The target is an archaeal universal stress protein: MYDTILLPVAPDGEGNDAIPHAESLATRYDATVHVLSVVDTAADAFRGPQAGAFAERVESAAQERVEAVAATLEAAGVEAVGSVVRGRPVEVIKRTVDDVGADLIVMPSHARSGLQRVLLGSVTEKVVRVAPVPVVTVPMADADAE

We start from this antibody Fv, its heavy chain (HC) and light chain (LC) each numbered sequentially: VH: QVQLQESGPGLVKPSETLSLTCTVSGFSVSKHAWHWVRQAPGKGLEWLGVIRSSGKTFYNTPFTSRLTISVDTSKNQFSLKLSSVTAADTAVYYCARDYMGVIDHWGQGTLVTVSS VL: EIVLTQSPDFQSVTPKEKVTITCRASQSVRKHLHWYQQKPDQSPKLLIKHAKKLESGIPSRFSGSGSGTDFTLTINSLEAEDAATYYCQQNRRHPETFGQGTKLEIK

The predicted pose of the binder on its target:
């Protein structure tokens, strides 16, 4: 039984096939969805004095994204809470599970149309290995692969 | 560090509107949810309502017709208006931050007395 | 509306004693129950979130347990500074609600 579902979303991403899955699961279990966008700080050392201005632009985009996803969930009758956090994505996701008491993570992965291998996003692959709760990975459609 | 400070008149006449402002420092009001909670003298805590970062509000049932919570992002403040007050509305009013689904910081509280 | 009933309403306690406060919900709040401490003339302070998780900066003598409808706050070795009123709070359902409070005083 799931009470709180963590839904990581990219700060400037478009489309996310994980959103309808999180919506369906939250509806079935009467759970709250916590929409999280992580502003990755891994490259801040390379940006030097401009790191703050770049982080502010990405943070603003992340805030807009989180609000849009939460509004979509709320329009479907799902209670949603959004947050934007600066830090390393895997570490922030792990910490947020604990901070909000999440029971489940729902996040996208990459799907390939070819048969060579299934690619998971770098962050998703790491989260699956270290997450303290179950992880649902949702393949994303890749229109360009056709 | 997040700090919350309530401000407004300490005395309000019956039938008038109680109006309070919470000034937030150390964090953006637009990035979290914000609660109002009150405590009548010598009594327990009573939840009044919450405004989420989306602007969506939820109010405690007895207050749905009288209570408005709003946000002013340009001043980094959120506010409470409670119309048609009576002596029963005399209380200490607290503003509070909801961080990741839990109230984790409270203002100092401000006493509002409803008296003729 | 979910009613939270605390027990006891009041307890006079001796330092170093183990103190237990209970909170019962009128319907399941799963793990969405939180504990607050309010010292005289002060604002409430978060102690325990999600029934069991100790908030950063809170002494380890405080602990929480339970899920669903029955919850407990424990102070393992009471200190004089722990004299306060303690509230449980649920946010599984709107309206969010508080228990009526448990006042601890030092003998």
């Amino acid at each position: 039984m799931y009470d709180t579902i963590l839904l990581p979303v990219a700060p400037d991403g478009e489309g996310n096939d994980a959103i309808p899955h999180a919506e369906s699961l939250a509806t079935r279990y009467d759970a709250t969805v916590h929409v999280l966008s992580v502003v990755d700080t891994a490259a801040d050392a390379f940006r030097g004095p401009q790191a703050g201005a770049f982080a502010e632009r990405v943070e603003s985009a992340a805030q807009e994204r989180v609000e849009a996803v939460a509004a979509t969930l709320e329009a479907a009758g799902v209670e949603a809470v959004g947050s934007v956090v600066r830090g390393r994505p895997v570490e922030v996701i792990k910490r947020t599970v604990d901070d909000v008491g999440a029971d489940l993570i729902v996040m996208p992965s990459h799907a390939r149309s070819g048969l060579q291998r299934v690619l998971l996003g770098s962050v998703t692959e790491k989260v699956v290995r270290v997450a303290p709760v179950p992880v649902v990975t949702v393949p994303m459609a890749d229109a360009d692969a056709e | 560090q997040v700090q919350l400070q309530e401000s407004g008149p300490g005395l309000v006449k019956p039938s008038e509107t109680l109006s309070l402002t919470c000034t937030v420092s150390g964090f953006s009001v637009s990035k979290h949810a914000w609660h109002w909670v009150r405590q009548a003298p010598g009594k327990g805590l009573e939840w009044l309502g919450v405004i989420r970062s989306s602007g969506k509000t939820f109010y405690n049932t007895p207050f749905t017709s009288r209570l408005t919570i709003s946000v002013d992002t340009s001043k980094n403040q959120f506010s409470l208006k409670l119309s048609s007050v009576t002596a029963a509305d005399t209380a200490v009013y607290y503003c509070a931050r909801d961080y990741m689904g839990v109230i984790d910081h409270w203002g100092q509280g401000t006493l509002v007395t409803v008296s003729s | 509306e979910i009613v939270l009933t605390q027990s006891p309403d009041f307890q006079s306690v001796t330092p170093k004693e183990k103190v237990t406060i209970t909170c019962r919900a009128s319907q399941s709040v799963r793990k969405h129950l939180h504990w607050y401490q309010q010292k005289p003339d002060q604002s409430p302070k978060l102690l325990i979130k999600h029934a069991k998780k100790l908030e950063s900066g809170i002494p380890s003598r405080f602990s929480g347990s339970g899920s669903g409808t029955d919850f407990t706050l424990t102070i393992n070795s009471l200190e004089a500074e722990d004299a306060a009123t303690y509230y449980c709070q649920q946010n599984r359902r709107h309206p969010e609600t508080f228990g009526q409070g448990t006042k601890l005083e030092i003998k």

Every structure here, and every verdict on binding, is computed rather than measured.

## Variant 1

We begin with HC S54R and LC K31F. HC Ser54 only grazes target Glu74, while LC Lys31 forms a salt bridge with target Asp103 and lies against Gly101, hydrogen-bonding to its backbone.

This variant is predicted to be a far weaker binder than the starting design, and it cannot be placed reliably on the target. Phenylalanine can make neither of lysine's polar bonds, a plausible cause, though either mutation could be responsible.

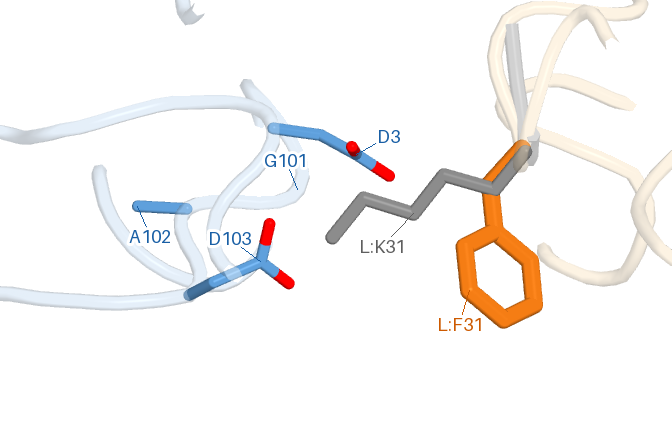
LC K31F overlaid on the earlier pose, with the old side chain gray, the new one orange, and target Asp3, Gly101 and Asp103 blue. Dashes in these pictures mark polar contacts in a single prediction; only those that persist from model to model count as bonds in the text.

## Variant 2

Next come HC M100L and LC R92Y. The methionine rests against target His34 and Val100, and the arginine pairs with target Asp30.

The prediction marks this variant as sharply affinity-lowering. No dependable pose emerges, so we can only suspect the lost charge, the reshaped hydrophobic side chain, or both.

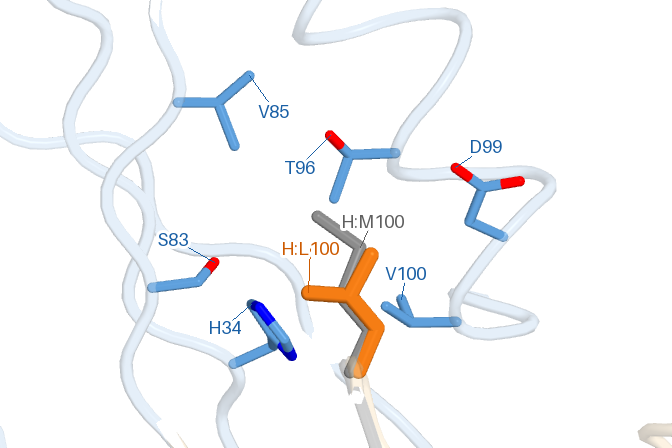
HC M100L overlaid on the earlier pose, near target His34 and Val100.

## Variant 3

Now take LC R30I alone. This arginine sits against target Asp3 in a salt bridge and hydrogen-bonds to the backbones of Tyr2 and Tyr29.

Predicted affinity falls far below that of the start, with no convincing pose. Isoleucine has no charge or side-chain hydrogen-bond donor, which probably costs the binder an anchor.

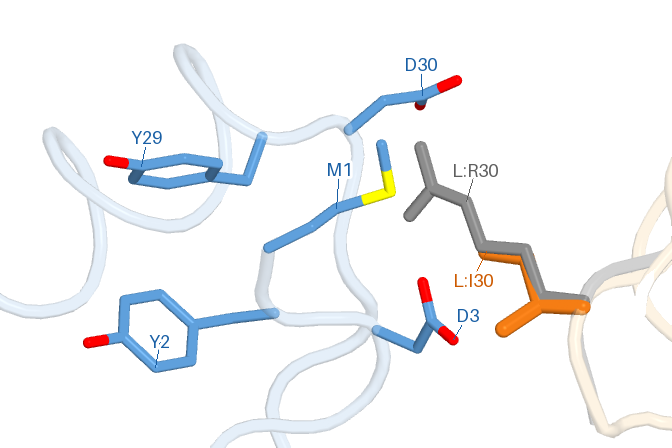
LC R30I overlaid on the earlier pose, near target Tyr2, Asp3 and Tyr29.

## Variant 4

Here we combine HC K56Y with LC H32R. The lysine just brushes target Glu74, and the histidine leans on target Asp3.

In the modelling, this binder badly underperforms the start, and its placement is uncertain. The contacts don't explain why, since arginine would seem to suit a nearby aspartate.

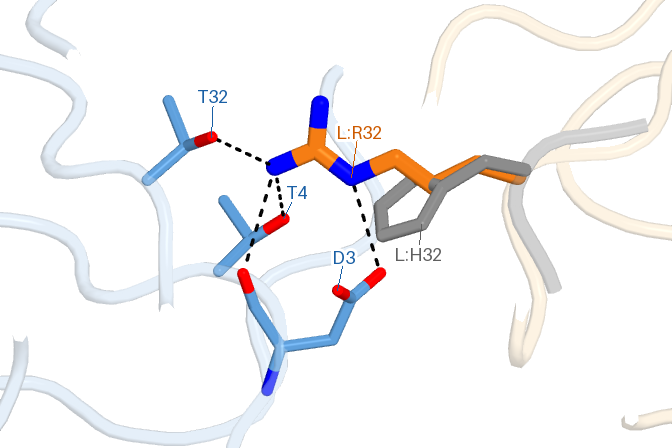
LC H32R beside target Asp3, Thr4 and Thr32.

## Variant 5

LC H50V replaces a histidine that hydrogen-bonds to the backbone of target Asp99 and lies against Val100 and Gly101.

The mutation is expected to strengthen the complex, and we carry it forward. Valine only skims target Val100 and Gly101, so added contact isn't the explanation. Perhaps a small nonpolar side chain is easier to accommodate here than a polar ring.

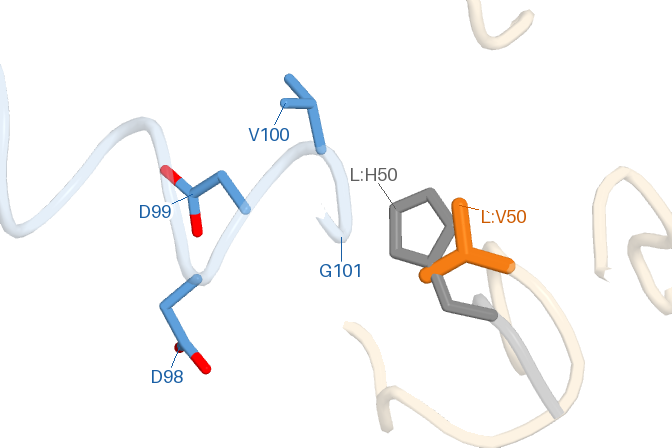
LC H50V beside target Asp99, Val100 and Gly101.

## Variant 6

On that background we try HC K31H and LC H32K. HC Lys31 pairs with target Glu59, while LC His32 touches and hydrogen-bonds to target Asp3.

Together they seem to help predicted binding, so both stay. HC His31 now meets target Gln63, and HC Met100 picks up target Ser83. LC Lys32 makes a salt bridge with target Asp3 and hydrogen-bonds to its backbone and to Thr4. A slender, flexible cation probably suits that acidic spot, but we can't divide the credit.

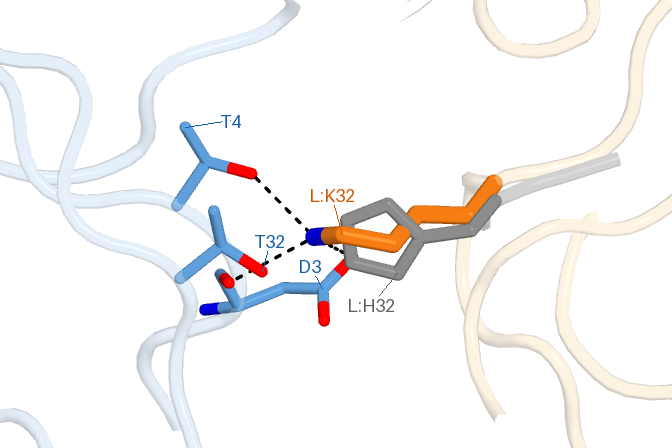
LC H32K beside target Asp3, Thr4 and Thr32.

## Variant 7

Two lysines now become tyrosines, in LC K31Y and LC K49Y. The first bonds to target Asp103 and the Gly101 backbone; the second, a framework residue, scarcely reaches target Asp99.

This is predicted to be a much weaker binder than the best design so far, with no trustworthy pose. Removing two positive charges near aspartates is a likely reason.

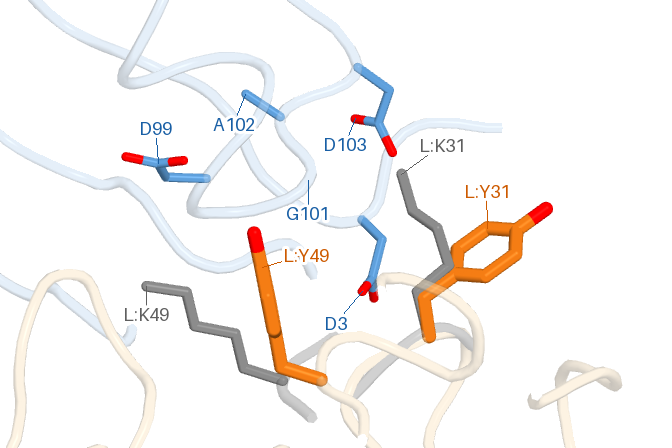
LC K31Y and K49Y with target Asp99, Gly101 and Asp103.

## Variant 8

What about LC R92N with LC R93K? Both arginines form salt bridges with target Asp30, and LC Arg92 also pairs with target Asp3.

The variant is computed to be affinity-lowering. Neither replacement keeps a lasting contact, even though lysine is still positive. LC Arg30 also loses its bond to target Tyr29, and LC Lys32 its salt bridge to target Asp3 and bond to Thr4. The arginines may support a wider network.

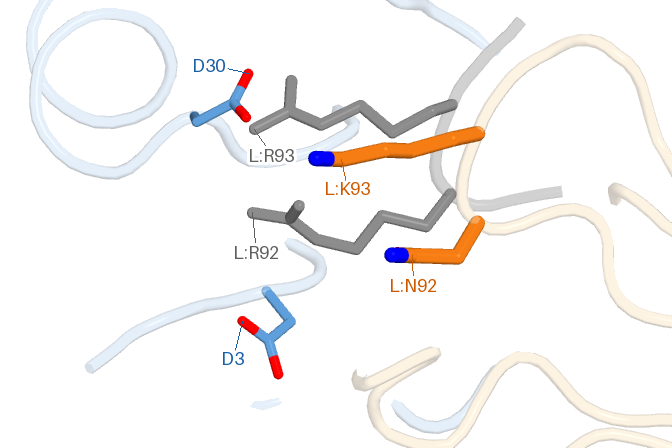
LC R92N and R93K with target Asp3 and Asp30.

## Variant 9

LC K32S replaces the lysine that bonds to target Asp3 and Thr4.

Predicted affinity is greatly diminished against the best design so far. Serine makes no stable contact, and HC Met100 slips off target Ser83. This single mutation suggests that the position depends on lysine's reach and charge.

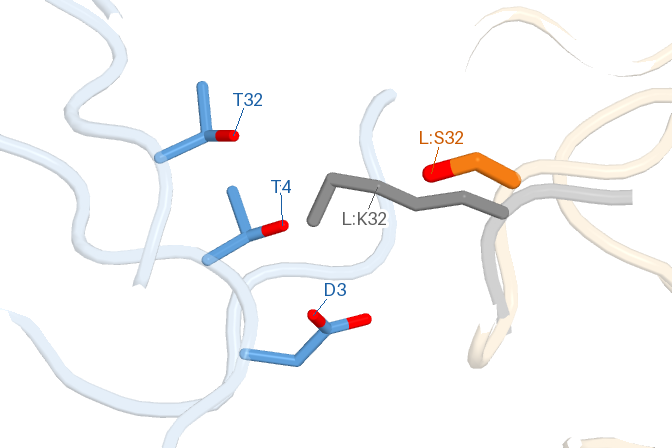
LC K32S beside target Asp3, Thr4 and Thr32.

## Variant 10

LC K49L changes only the framework lysine that lightly touches target Asp99.

The modelled binder falls far short of the best design so far and finds no reliable pose. So faint a contact hardly explains that, although longer-range attraction to the acidic surface may matter.

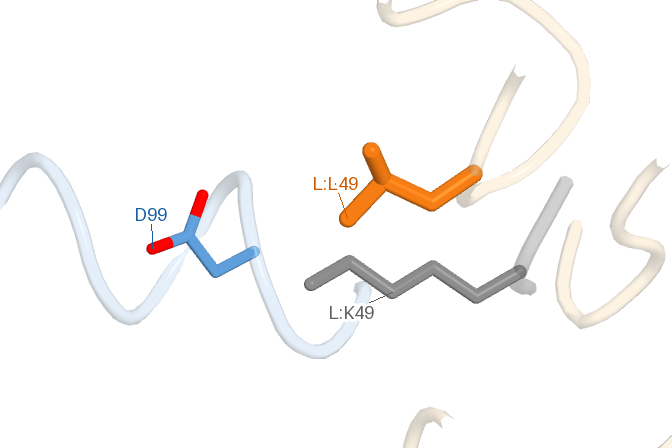
LC K49L beside target Asp99.

## Variant 11

We turn to HC A33G and HC G101L. The alanine has no persistent contact, and the glycine just grazes target Val81.

We can expect a stronger complex from this pair, and we keep both. HC Gly33 stays out of steady contact, but HC Leu101 settles against target His34 and Val81, plausibly covering surface that glycine left bare. Elsewhere, HC His31 gains a hydrogen bond to target Glu67, HC Met100 reaches target Thr96, and LC Val50 closes on target Gly101. In exchange, HC Met100 leaves target His34, and HC Arg52 and LC Lys53 lose salt bridges to target Glu74 and Asp98, respectively.

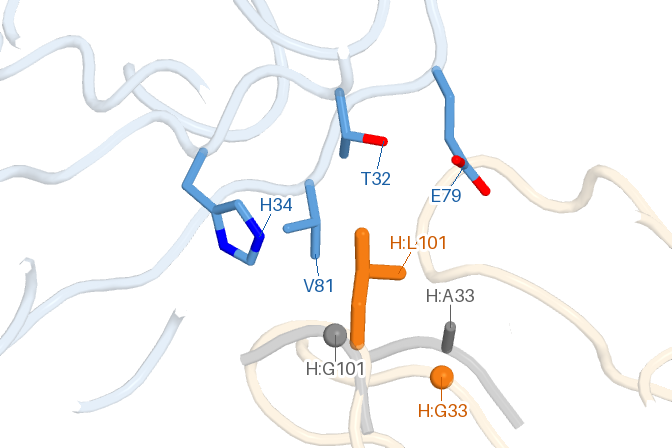
HC G101L and A33G with target Thr32, His34, Glu79 and Val81.

## Variant 12

Now consider HC M100L with HC L101G. The methionine touches target Ser83, Thr96 and Val100, and the leucine covers target His34 and Val81.

This seems to hurt predicted binding. HC Leu100 contacts target Asp99 and Val100, HC Gly101 hardly reaches the leucine's former partners, and HC His31 loses its bond to target Glu67. Poorer packing is the likely cause, though neither mutation is isolated.

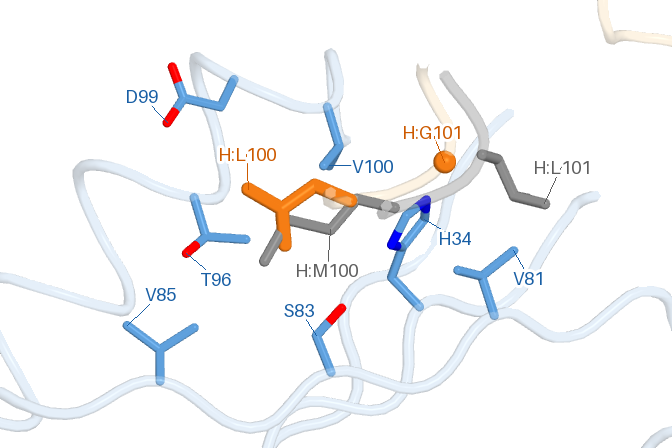
HC M100L and L101G with target His34, Val81, Ser83, Thr96 and Val100.

## Variant 13

HC M100F replaces that same methionine, and LC V50H replaces the valine lying against target Val100 and Gly101.

The result is a far weaker binder, by prediction, than the best design so far. Yet contacts are plentiful. Phenylalanine meets target His34, Thr96, Asp99 and Val100; histidine lies along target Asp99 to Gly101 with backbone hydrogen bonds; and LC Lys53 regains its salt bridge. But HC His31 loses target Gln63 and Glu67, and HC Ser54 loses a hydrogen bond to target Glu74. The bulkier rings may shift the binder at the expense of other loops.

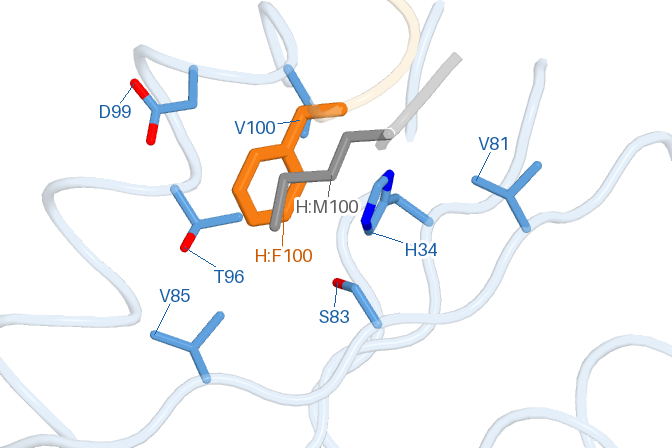
HC M100F among target His34, Thr96, Asp99 and Val100.

## Variant 14

HC S53G removes a side chain in glancing contact with target Glu67.

It comes out of the computation as affinity-preserving, and we don't adopt it. Glycine has no steady partner. HC His32 gains contact with target Val81 and Ser83, and LC Lys32 with target Thr32, perhaps offsetting the lost bond between HC Ser54 and target Glu74.

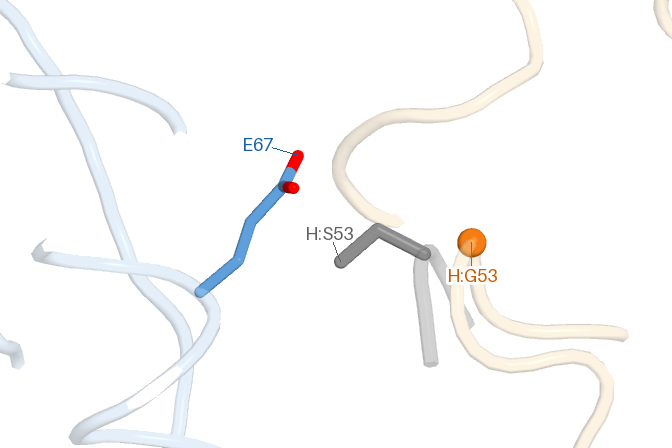
HC S53G beside target Glu67.

## Variant 15

LC K31R exchanges the lysine that bonds to target Asp103 and the Gly101 backbone.

Predicted affinity is retained, and we stay with lysine. Arginine keeps the backbone hydrogen bond without the salt bridge, suggesting that a positively charged donor is enough here.

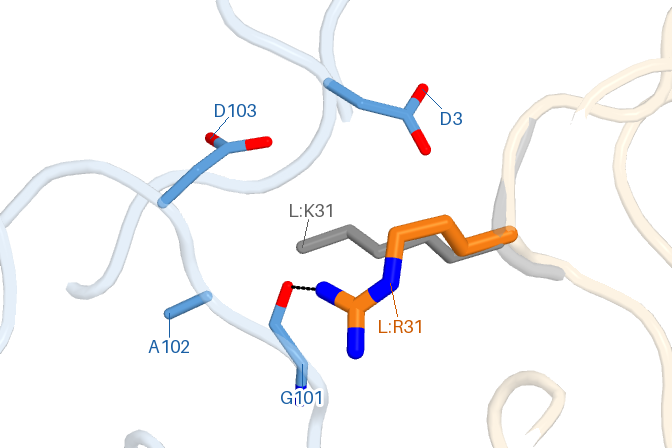
LC K31R beside target Gly101 and Asp103.

## Variant 16

LC R93N replaces one of the arginines paired with target Asp30.

In the modelling, this binder performs like the best design so far, which stays as it is. Asparagine makes no lasting contact, but LC Arg92 picks up the target Asp30 backbone, while LC Arg30 trades that backbone for target Tyr2's. The neighbours appear to compensate.

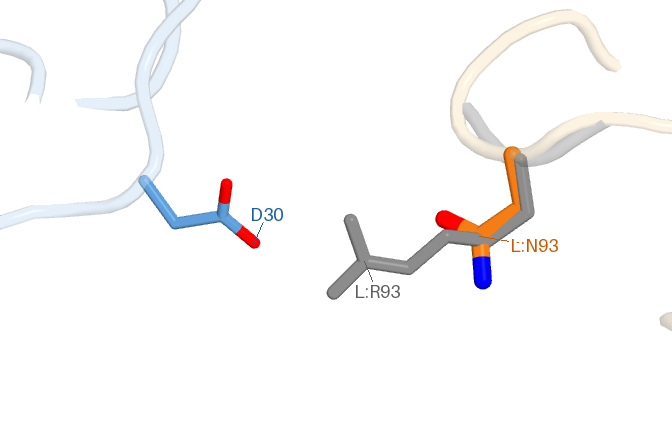
LC R93N beside target Asp30.

## Variant 17

Take LC R30L with LC R92Q. Both arginines pair with target Asp3. The first also bonds to the backbones of target Tyr29 and Asp30, and the second forms a salt bridge with Asp30.

These mutations are expected to weaken the complex severely, and no credible pose remains. Two neutral side chains probably leave this acidic patch short of partners.

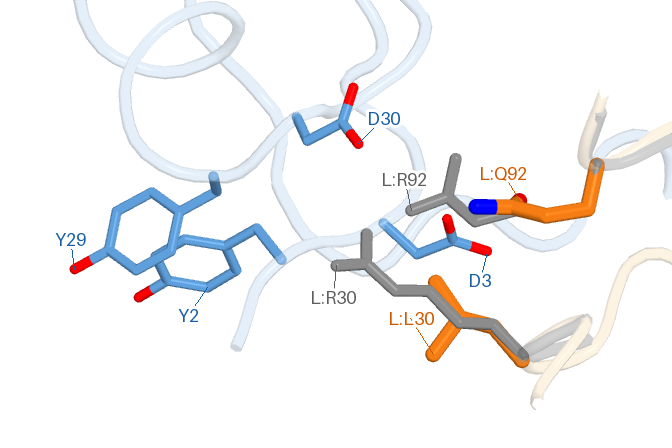
LC R30L and R92Q overlaid on the earlier pose, near target Asp3, Tyr29 and Asp30.

## What this target wants

The best design overall is variant 11, predicted to bind far better than the start. It carries HC K31H, A33G and G101L, with LC H32K and H50V.

Here is its sequence: VH: QVQLQESGPGLVKPSETLSLTCTVSGFSVSHHGWHWVRQAPGKGLEWLGVIRSSGKTFYNTPFTSRLTISVDTSKNQFSLKLSSVTAADTAVYYCARDYMLVIDHWGQGTLVTVSS VL: EIVLTQSPDFQSVTPKEKVTITCRASQSVRKKLHWYQQKPDQSPKLLIKVAKKLESGIPSRFSGSGSGTDFTLTINSLEAEDAATYYCQQNRRHPETFGQGTKLEIK

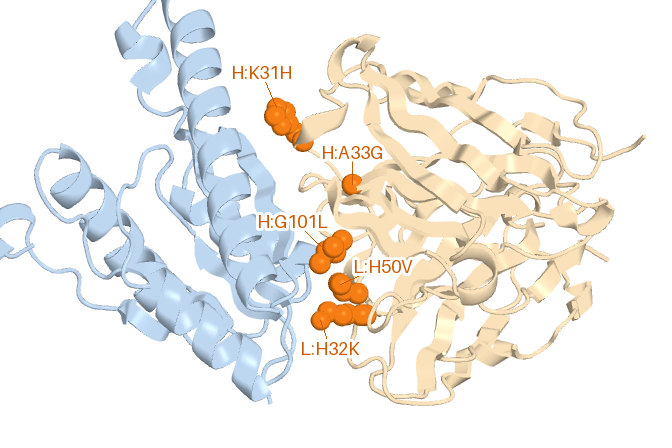
The final complex, with the target pale blue, the binder pale orange, and side chains that differ from the start as orange spheres.

The predictions favor long, positive side chains facing the target's acidic loops. LC Arg30, Lys32 and Arg92 surround target Asp3 and Asp30, and LC Lys49 forms a salt bridge with target Asp99 in the final complex. LC position 31 accepts lysine or arginine, while LC Arg93 and HC Ser53 look replaceable.

They also favor aliphatic packing: HC Met100 against target Ser83, Thr96 and Val100, HC Leu101 against target His34 and Val81, and a small LC Val50 against target Val100 and Gly101. HC His31, Arg52 and Ser54 add polar links to target Glu67, Glu79 and Glu74, though none is tested alone.

On these predictions, avoid neutralizing the core light-chain charges, and be wary of rings at HC position 100 and LC position 50, where extra local contacts can come with a poorer fit overall.